# A nanobody against the ATP synthase epsilon chain

Target, the ATP synthase epsilon chain of Prochlorococcus marinus: MSLTLRVLAPDQSVFDGTAEEVILPSTTGLIGILPGHISLVTALDIGVMRVRTNGAWNSIALMGGFAEVEADDVTVLVNGAELGDSIDATTAEAELEQAKAKVSQMEGQEPSTEKIKAQQTFNRARARVQATK

Starting nanobody (VHH): QVQLVESGGGLVQAGASLRLSCAASGSIDYSRSFAFGWYRQAPGKQRELVAAIQSVNGATNYADSVKGRFTISRDRAKNMVYLQMNSLKPEDTAVYYCNFAEYTPEGTVDSWGQGTQVTVSS

In silico complex, binder last:
């Protein structure tokens, strides 16, 4: 038994194939999807999705969105997605360090749009680094 | 780690019911993401998922071959997971395993019980 999985960003399909198992970064926690899973619609965090194919796990960085599970069809609709294997780990780690430093510089500041953007950039950078591992 | 002990297997005639139990020991943190599952393996076949229940929202899985006949449930206070098996058929004959699957950012970490035999005679 297998799942049909599609991961769709606004301008491209990032994954379209079969999977044995999918782990989704739901806003309520990590959710494992196996064949026969009950129907589900969930919001997704900025985070890493894991996909098992042929006994091996692969990662996809997700920039937030939604997932729908129905009748072994998993559809992931996100604001952005990158296959972990397509991310340059060295560049991603440098970007994470920059984003971390920015958030740290703003610690103790009043709430602001700039502070929110810095946190979002950090979350995205962290997800990209995590996806390379 | 979580240790799992199954019980409730046996020999029954087709059409009968059985209830399998799985006692989980060790610390289980229900604020974390995990699932309890029942898998089965018949001689000469691969182990297959029968039913699962997730910590997040209590979402369930059932294999098509058992939908409407089997029900997974849990008792959080007792750290027990159950599989109610109704209208048993000879093709349900297998060793049934309890599974605990913890979901982490690095993947899934599984713990397995030793299994309990269910035999359904015609």
């Amino acid at each position: 038994m297998s799942l049909t999985l599609r991961v769709l960003a606004p301008d491209q399909s990032v994954f379209d194939g079969t999977a044995e198992e999918v782990i989704l970064p739901s806003t309520t926690g990590l959710i494992g999807i196996l064949p026969g899973h009950i129907s589900l619609v969930t919001a997704l965090d900025i985070g890493v999705m894991r996909v098992r194919t042929n006994g091996a796990w692969n990662s996809i960085a997700l920039m937030g969105g939604f997932a729908e599970v129905e009748a072994d069809d998993v559809t992931v609709l996100v604001n952005g997605a990158e296959l972990g294997d397509s991310i340059d780990a060295t560049t991603a780690e440098a970007e994470l360090e920059q984003a971390k430093a920015k958030v740290s510089q703003m610690e103790g500041q009043e709430p602001s749009t700039e502070k929110i953007k810095a946190q979002q950039t950090f979350n995205r950078a962290r997800a990209r680094v995590q996806a390379t591992k | 780690q979580v240790q799992l002990v199954e019980s409730g297997g046996g020999l029954v005639q087709a059409g009968a019911s059985l209830r399998l139990s799985c006692a989980a020991s060790g610390s289980i943190d229900y604020s974390r993401s995990f699932a309890f599952g029942w898998y089965r393996q018949a001689p000469g076949k691969q182990r297959e998922l029968v039913a699962a229940i997730q910590s997040v929202n209590g979402a369930t899985n059932y294999a098509d071959s058992v939908k409407g006949r089997f029900t997974i449930s849990r008792d959080r206070a007792k750290n027990m997971v159950y599989l109610q098996m109704n209208s048993l058929k000879p093709e349900d004959t297998a060793v049934y395993y309890c599974n605990f699957a913890e979901y982490t950012p690095e993947g899934t970490v599984d713990s397995w019980g030793q299994g309990t035999q269910v035999t359904v005679s015609s």

The site centers on target T28 to I38, a stretch of strand and loop. The binder's CDR2 and nearby framework lie along it, hydrogen-bonding mostly to its backbone, while CDR1 meets target L30. CDR3 covers a hydrophobic patch around target I23 and L30 and reaches target R50. Numbering is sequential along each chain and follows no antibody scheme.

All structures and binding outcomes here are predictions from modeled interfaces, not measurements. Substitutions are always in the binder, and each round is compared with the best design so far.

## CDR2 and the target loop

Round 1 makes A59K, for a large predicted loss. Binder A59 only grazes target H37 and I38, and with lysine the complex cannot be modeled reliably. A long, charged side chain may fit badly beside this loop, though there are no dependable contacts to confirm that.

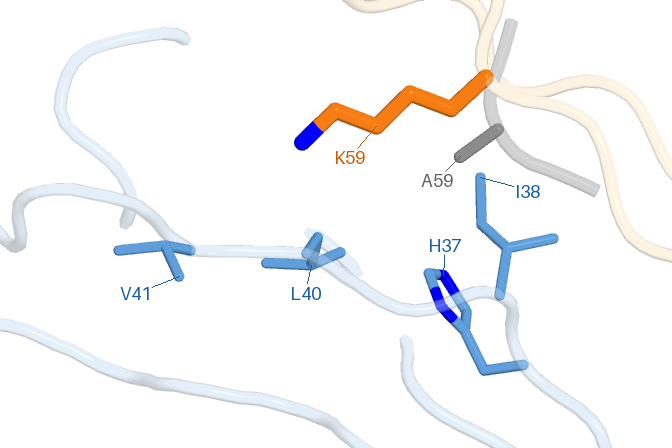
A59K beside target H37, I38, L40 and V41, with the old side chain gray, the new one orange and target residues blue. The close-ups each come from a single predicted structure, whose polar contacts are dashed; the text counts only contacts that most of the models share.

Round 2, N61S, gives a better predicted binder and is carried forward. The asparagine hydrogen-bonds to the backbone of target L34 and P35 and rests against G36 and H37. Serine keeps only the packing with target H37. Fewer contacts do not explain a gain, but a smaller side chain may let the loop sit more comfortably.

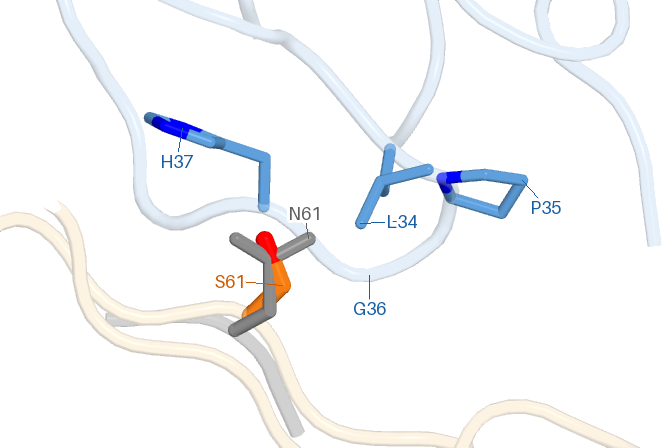
N61S against the target loop from L34 to H37.

## The CDR3 patch and the CDR2 backbone

In round 3, Y103A+T104S sends computed binding sharply down. Binder Y103 lies across target I23, L30 and G32, whereas T104 merely brushes L30. The variant has no trustworthy placement. Stripping the aromatic ring from a hydrophobic patch is the likelier cause, although the substitutions are not tested separately.

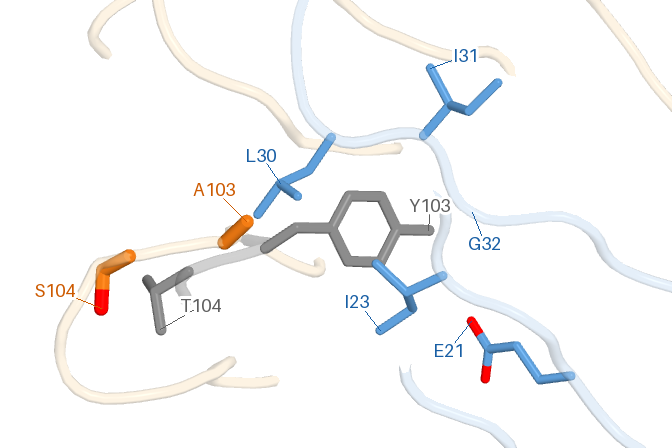
Y103A+T104S laid onto the earlier design's pose, with target E21, I23 and L30 to G32.

Round 4 tries T60I, which is predicted to be harmful. Both threonine and isoleucine make a main-chain hydrogen bond with the backbone of target I38, so the contacts leave the loss unexplained. This CDR2 position may prefer a smaller or more polar side chain.

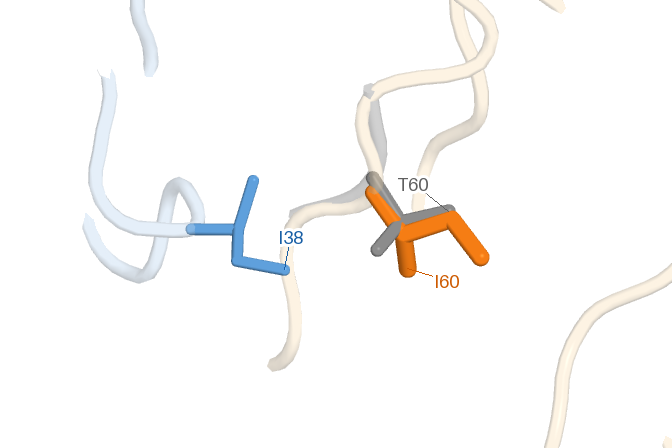
T60I next to target I38.

## The CDR3 tip

G107T, in round 5, produces a much poorer predicted binder. Binder G107 has only glancing contact with target R50, and the variant settles into no reliable binding mode. Glycine permits backbone shapes that other residues resist, which may matter in the loop as it stands.

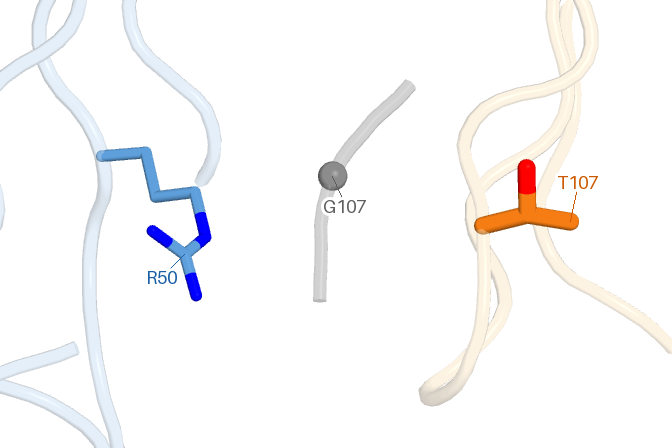
G107T overlaid on the earlier design's pose, near target R50.

Round 6 tests G107D, and the predicted loss is again large. Aspartate could in principle pair with target R50, which the glycine skims, but no credible complex emerges. A nearby opposite charge does not guarantee a salt bridge.

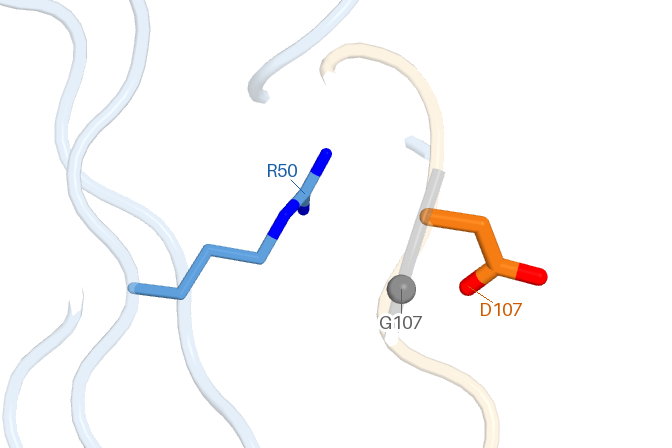
G107D with target R50.

With G107N+T108I in round 7, computed binding falls steeply. Beforehand, binder G107 sits at the edge of target R50, and binder T108 lightly meets target I23 and W57. Afterward, the binder's position is uncertain. Such faint contacts suggest a problem of loop shape, which cannot be assigned to either substitution alone.

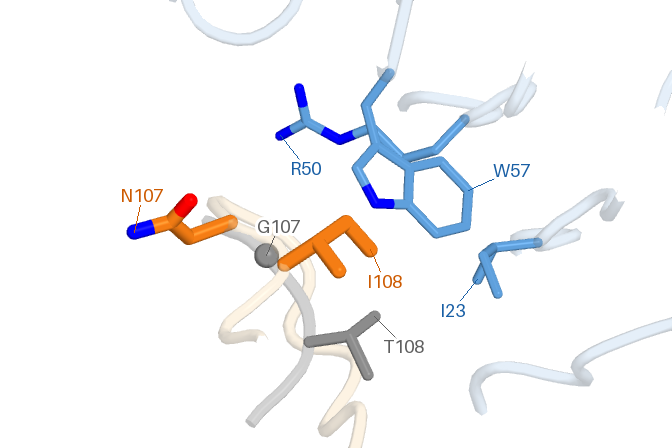
G107N+T108I among target I23, R50 and W57.

## CDR2 packing and the CDR3 flanks

Round 8 combines V56Y+S61W and is predicted to be very harmful. Binder V56 fits against target T28, G29 and I31, and binder S61 against target H37. With both replaced by aromatics, the nanobody cannot be placed with confidence. Crowding at either spot is plausible.

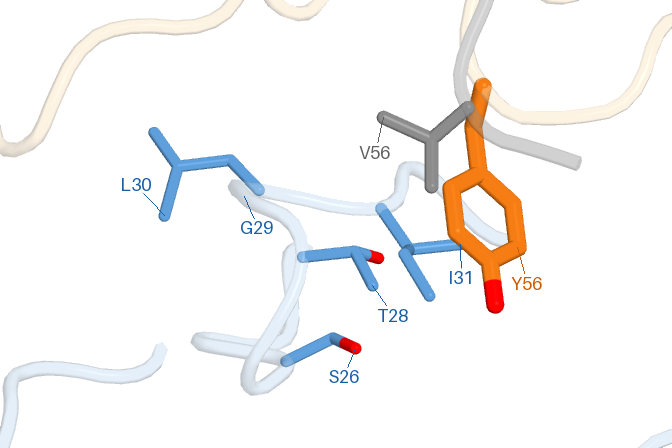
V56Y beside target S26 and T28 to I31.

Round 9, A101K, brings a predicted gain and joins the best design so far. The CDR3 alanine has no consistent partner, while lysine reaches target E21, packs against it and forms a salt bridge. Its length and positive charge probably turn an idle position into a useful one.

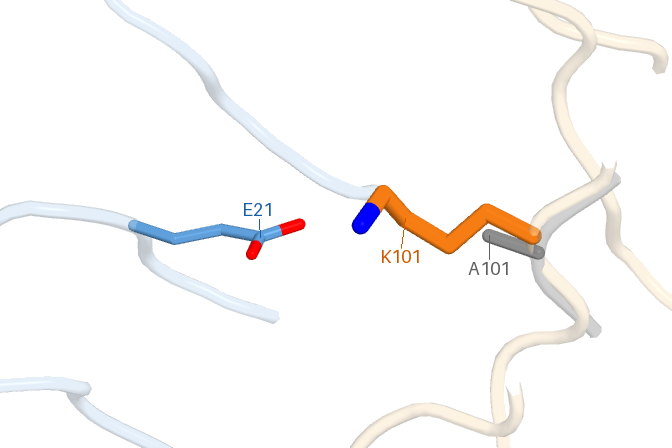
A101K and target E21.

In round 10, S61D+P105D makes a far poorer predicted binder. Binder S61 rests on target H37, and the backbone of binder P105 hydrogen-bonds to target R50. The variant yields no dependable structure of the complex. Burying a carboxylate by the target loop could be costly, as could losing proline's rigidity in CDR3.

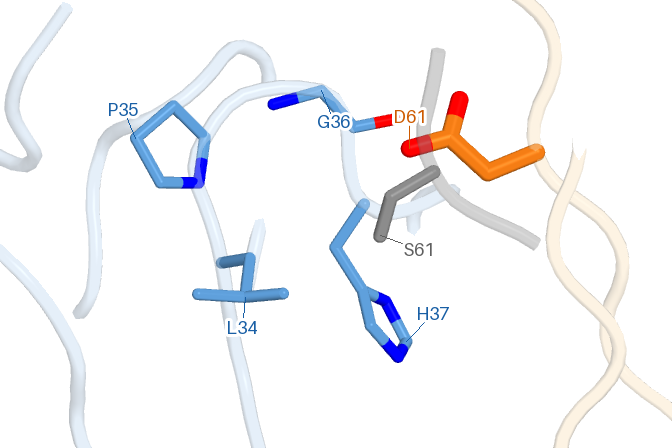
S61D at target L34, P35, G36 and H37.

## CDR3 and the target's C-terminal end

Round 11 pairs E106T+G107T, and computed binding goes up, so both are kept. Binder E106 scarcely meets target R50, whereas T106 packs against target Q130 and K133. Position 107 stays marginal to the interface. Elsewhere, binder T108 gains a hydrogen bond to target R50 and binder V56 gains packing with target G29, while binder Q54 loses its hydrogen bond to target H37.

G107T alone is a large predicted loss in round 5, so glycine is not indispensable here. The neighboring T106, the earlier K101, or both may let the loop accept threonine.

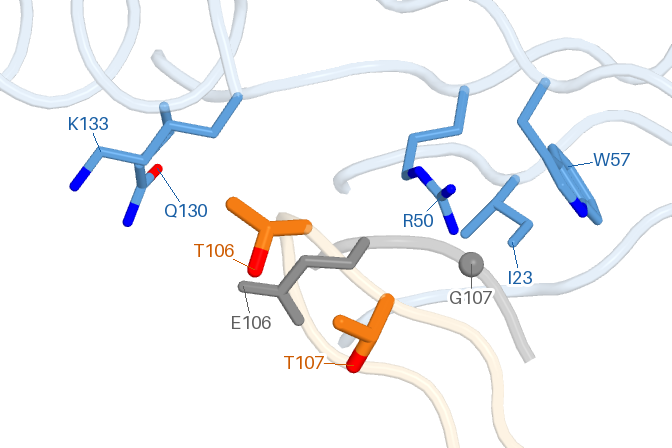
E106T+G107T with target I23, R50, W57, Q130 and K133.

T104I, in round 12, is a predicted loss. Threonine lightly touches target L30 and R50, and isoleucine only L30. Binder V56 also loses its packing with target G29, and binder P105 with target Q130. The added hydrophobic surface finds no new partner and may shift the binder's seating.

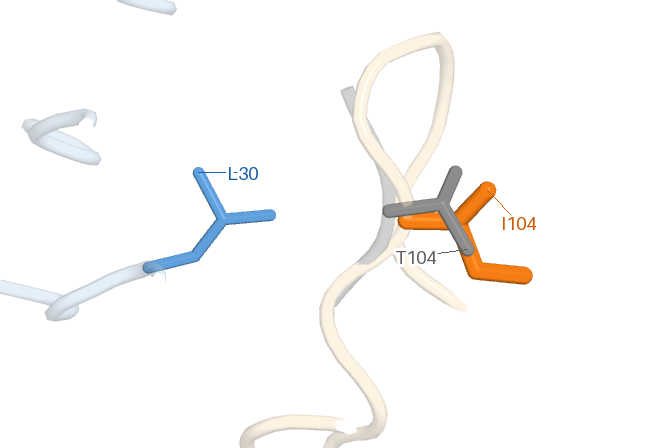
T104I near target L30.

## The target strand and adjoining loop

Round 13 introduces A35M+A59G, which is predicted to be helpful and is carried forward. In CDR1, A35 has no stable contact, but methionine reaches target L34, a suitably nonpolar partner. In CDR2, G59 grazes target H37 and I38 just as alanine does. Binder Q54 now packs against target I31 and recovers its hydrogen bond to H37. The methionine offers the more visible explanation, yet glycine may help CDR2 adjust, so the credit belongs to the pair.

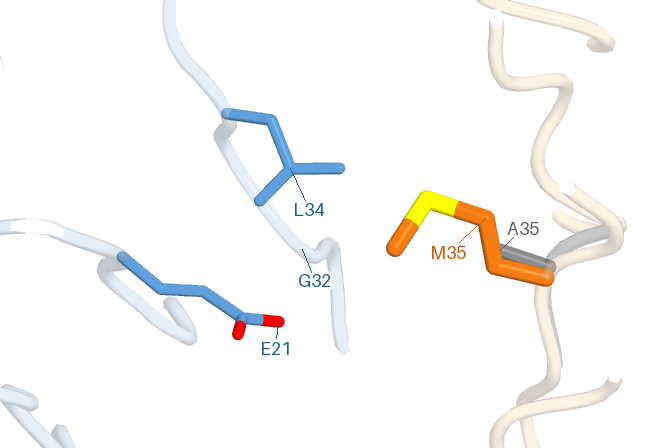
A35M with target E21, G32 and L34.

Round 14, S61K+Y103L, drives computed binding far down. Lysine keeps serine's contact with target H37, adds packing with L34 and hydrogen-bonds to the backbone of G32. Leucine still covers target I23 and L30 and trades G32 for I31, but lacks the tyrosine's hydrogen bond to target E21.

Although binder P105 picks up target V48, binder M35 leaves target L34, and binder T60 and Y62 lose their backbone pairing with target I38 and G36. The new contacts apparently cannot make up for that disruption, and either substitution could be responsible.

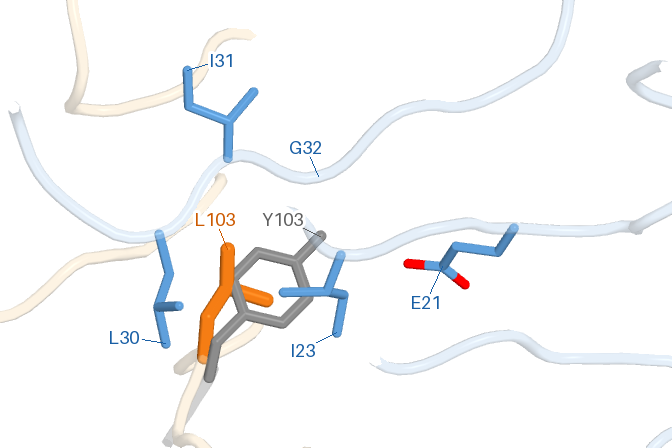
Y103L over target E21, I23 and L30 to G32.

## The C-terminal rim

In round 15, T106I is predicted to be harmless but no improvement, so threonine stays. Both side chains lie against target Q130 and K133. This suggests that their shared branched shape matters more here than the hydroxyl group.

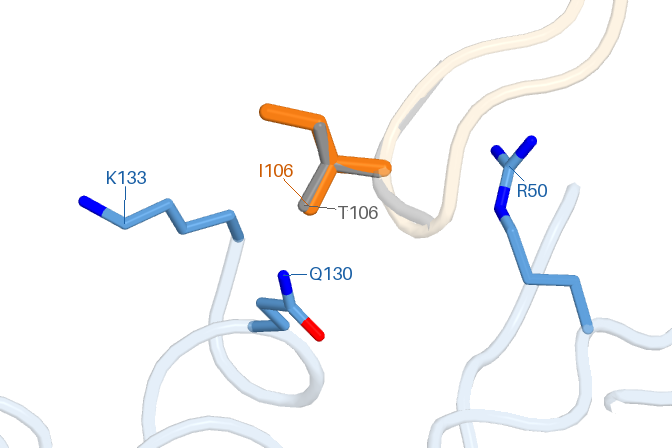
T106I with target R50, Q130 and K133.

## The whole interface

The best design overall comes from round 13. It carries A35M+A59G+N61S+A101K+E106T+G107T and is a much better predicted binder than the start, with a confidently modeled interface.

Final sequence: QVQLVESGGGLVQAGASLRLSCAASGSIDYSRSFMFGWYRQAPGKQRELVAAIQSVNGGTSYADSVKGRFTISRDRAKNMVYLQMNSLKPEDTAVYYCNFKEYTPTTTVDSWGQGTQVTVSS

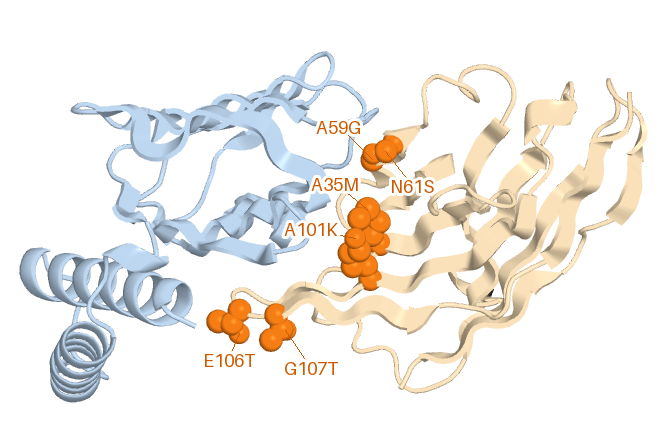
The final complex, target pale blue and binder pale orange, with side chains that differ from the start as orange spheres.

Along the target's strand and loop, the predictions favor a close backbone fit. Binder T60 and Y62 pair with the main chain of target I38 and G36, and polar binder S33 and Q54 bond to that of target L30 and G32. Small residues suit binder positions 59 and 61. Nonpolar side chains complete this surface, with binder V56 against target T28, G29 and I31, and binder M35 and L49 against target L34.

In CDR3, the predictions favor a positive side chain at 101 for target E21, and tyrosine at 103 to cover target I23 and L30 while also bonding to E21. Proline at 105 and threonine or isoleucine at 106 suit the target's C-terminal end, while binder T107 and T108 hydrogen-bond to target R50.

They disfavor lysine at binder position 59 and isoleucine at 60 or 104. Bulky or charged residues at 61 and replacements for Y103 also look risky, though these appear only in paired substitutions. Binder position 107 is best judged together with the rest of its loop, since the same substitution accompanies a predicted loss in one setting and a predicted gain in another.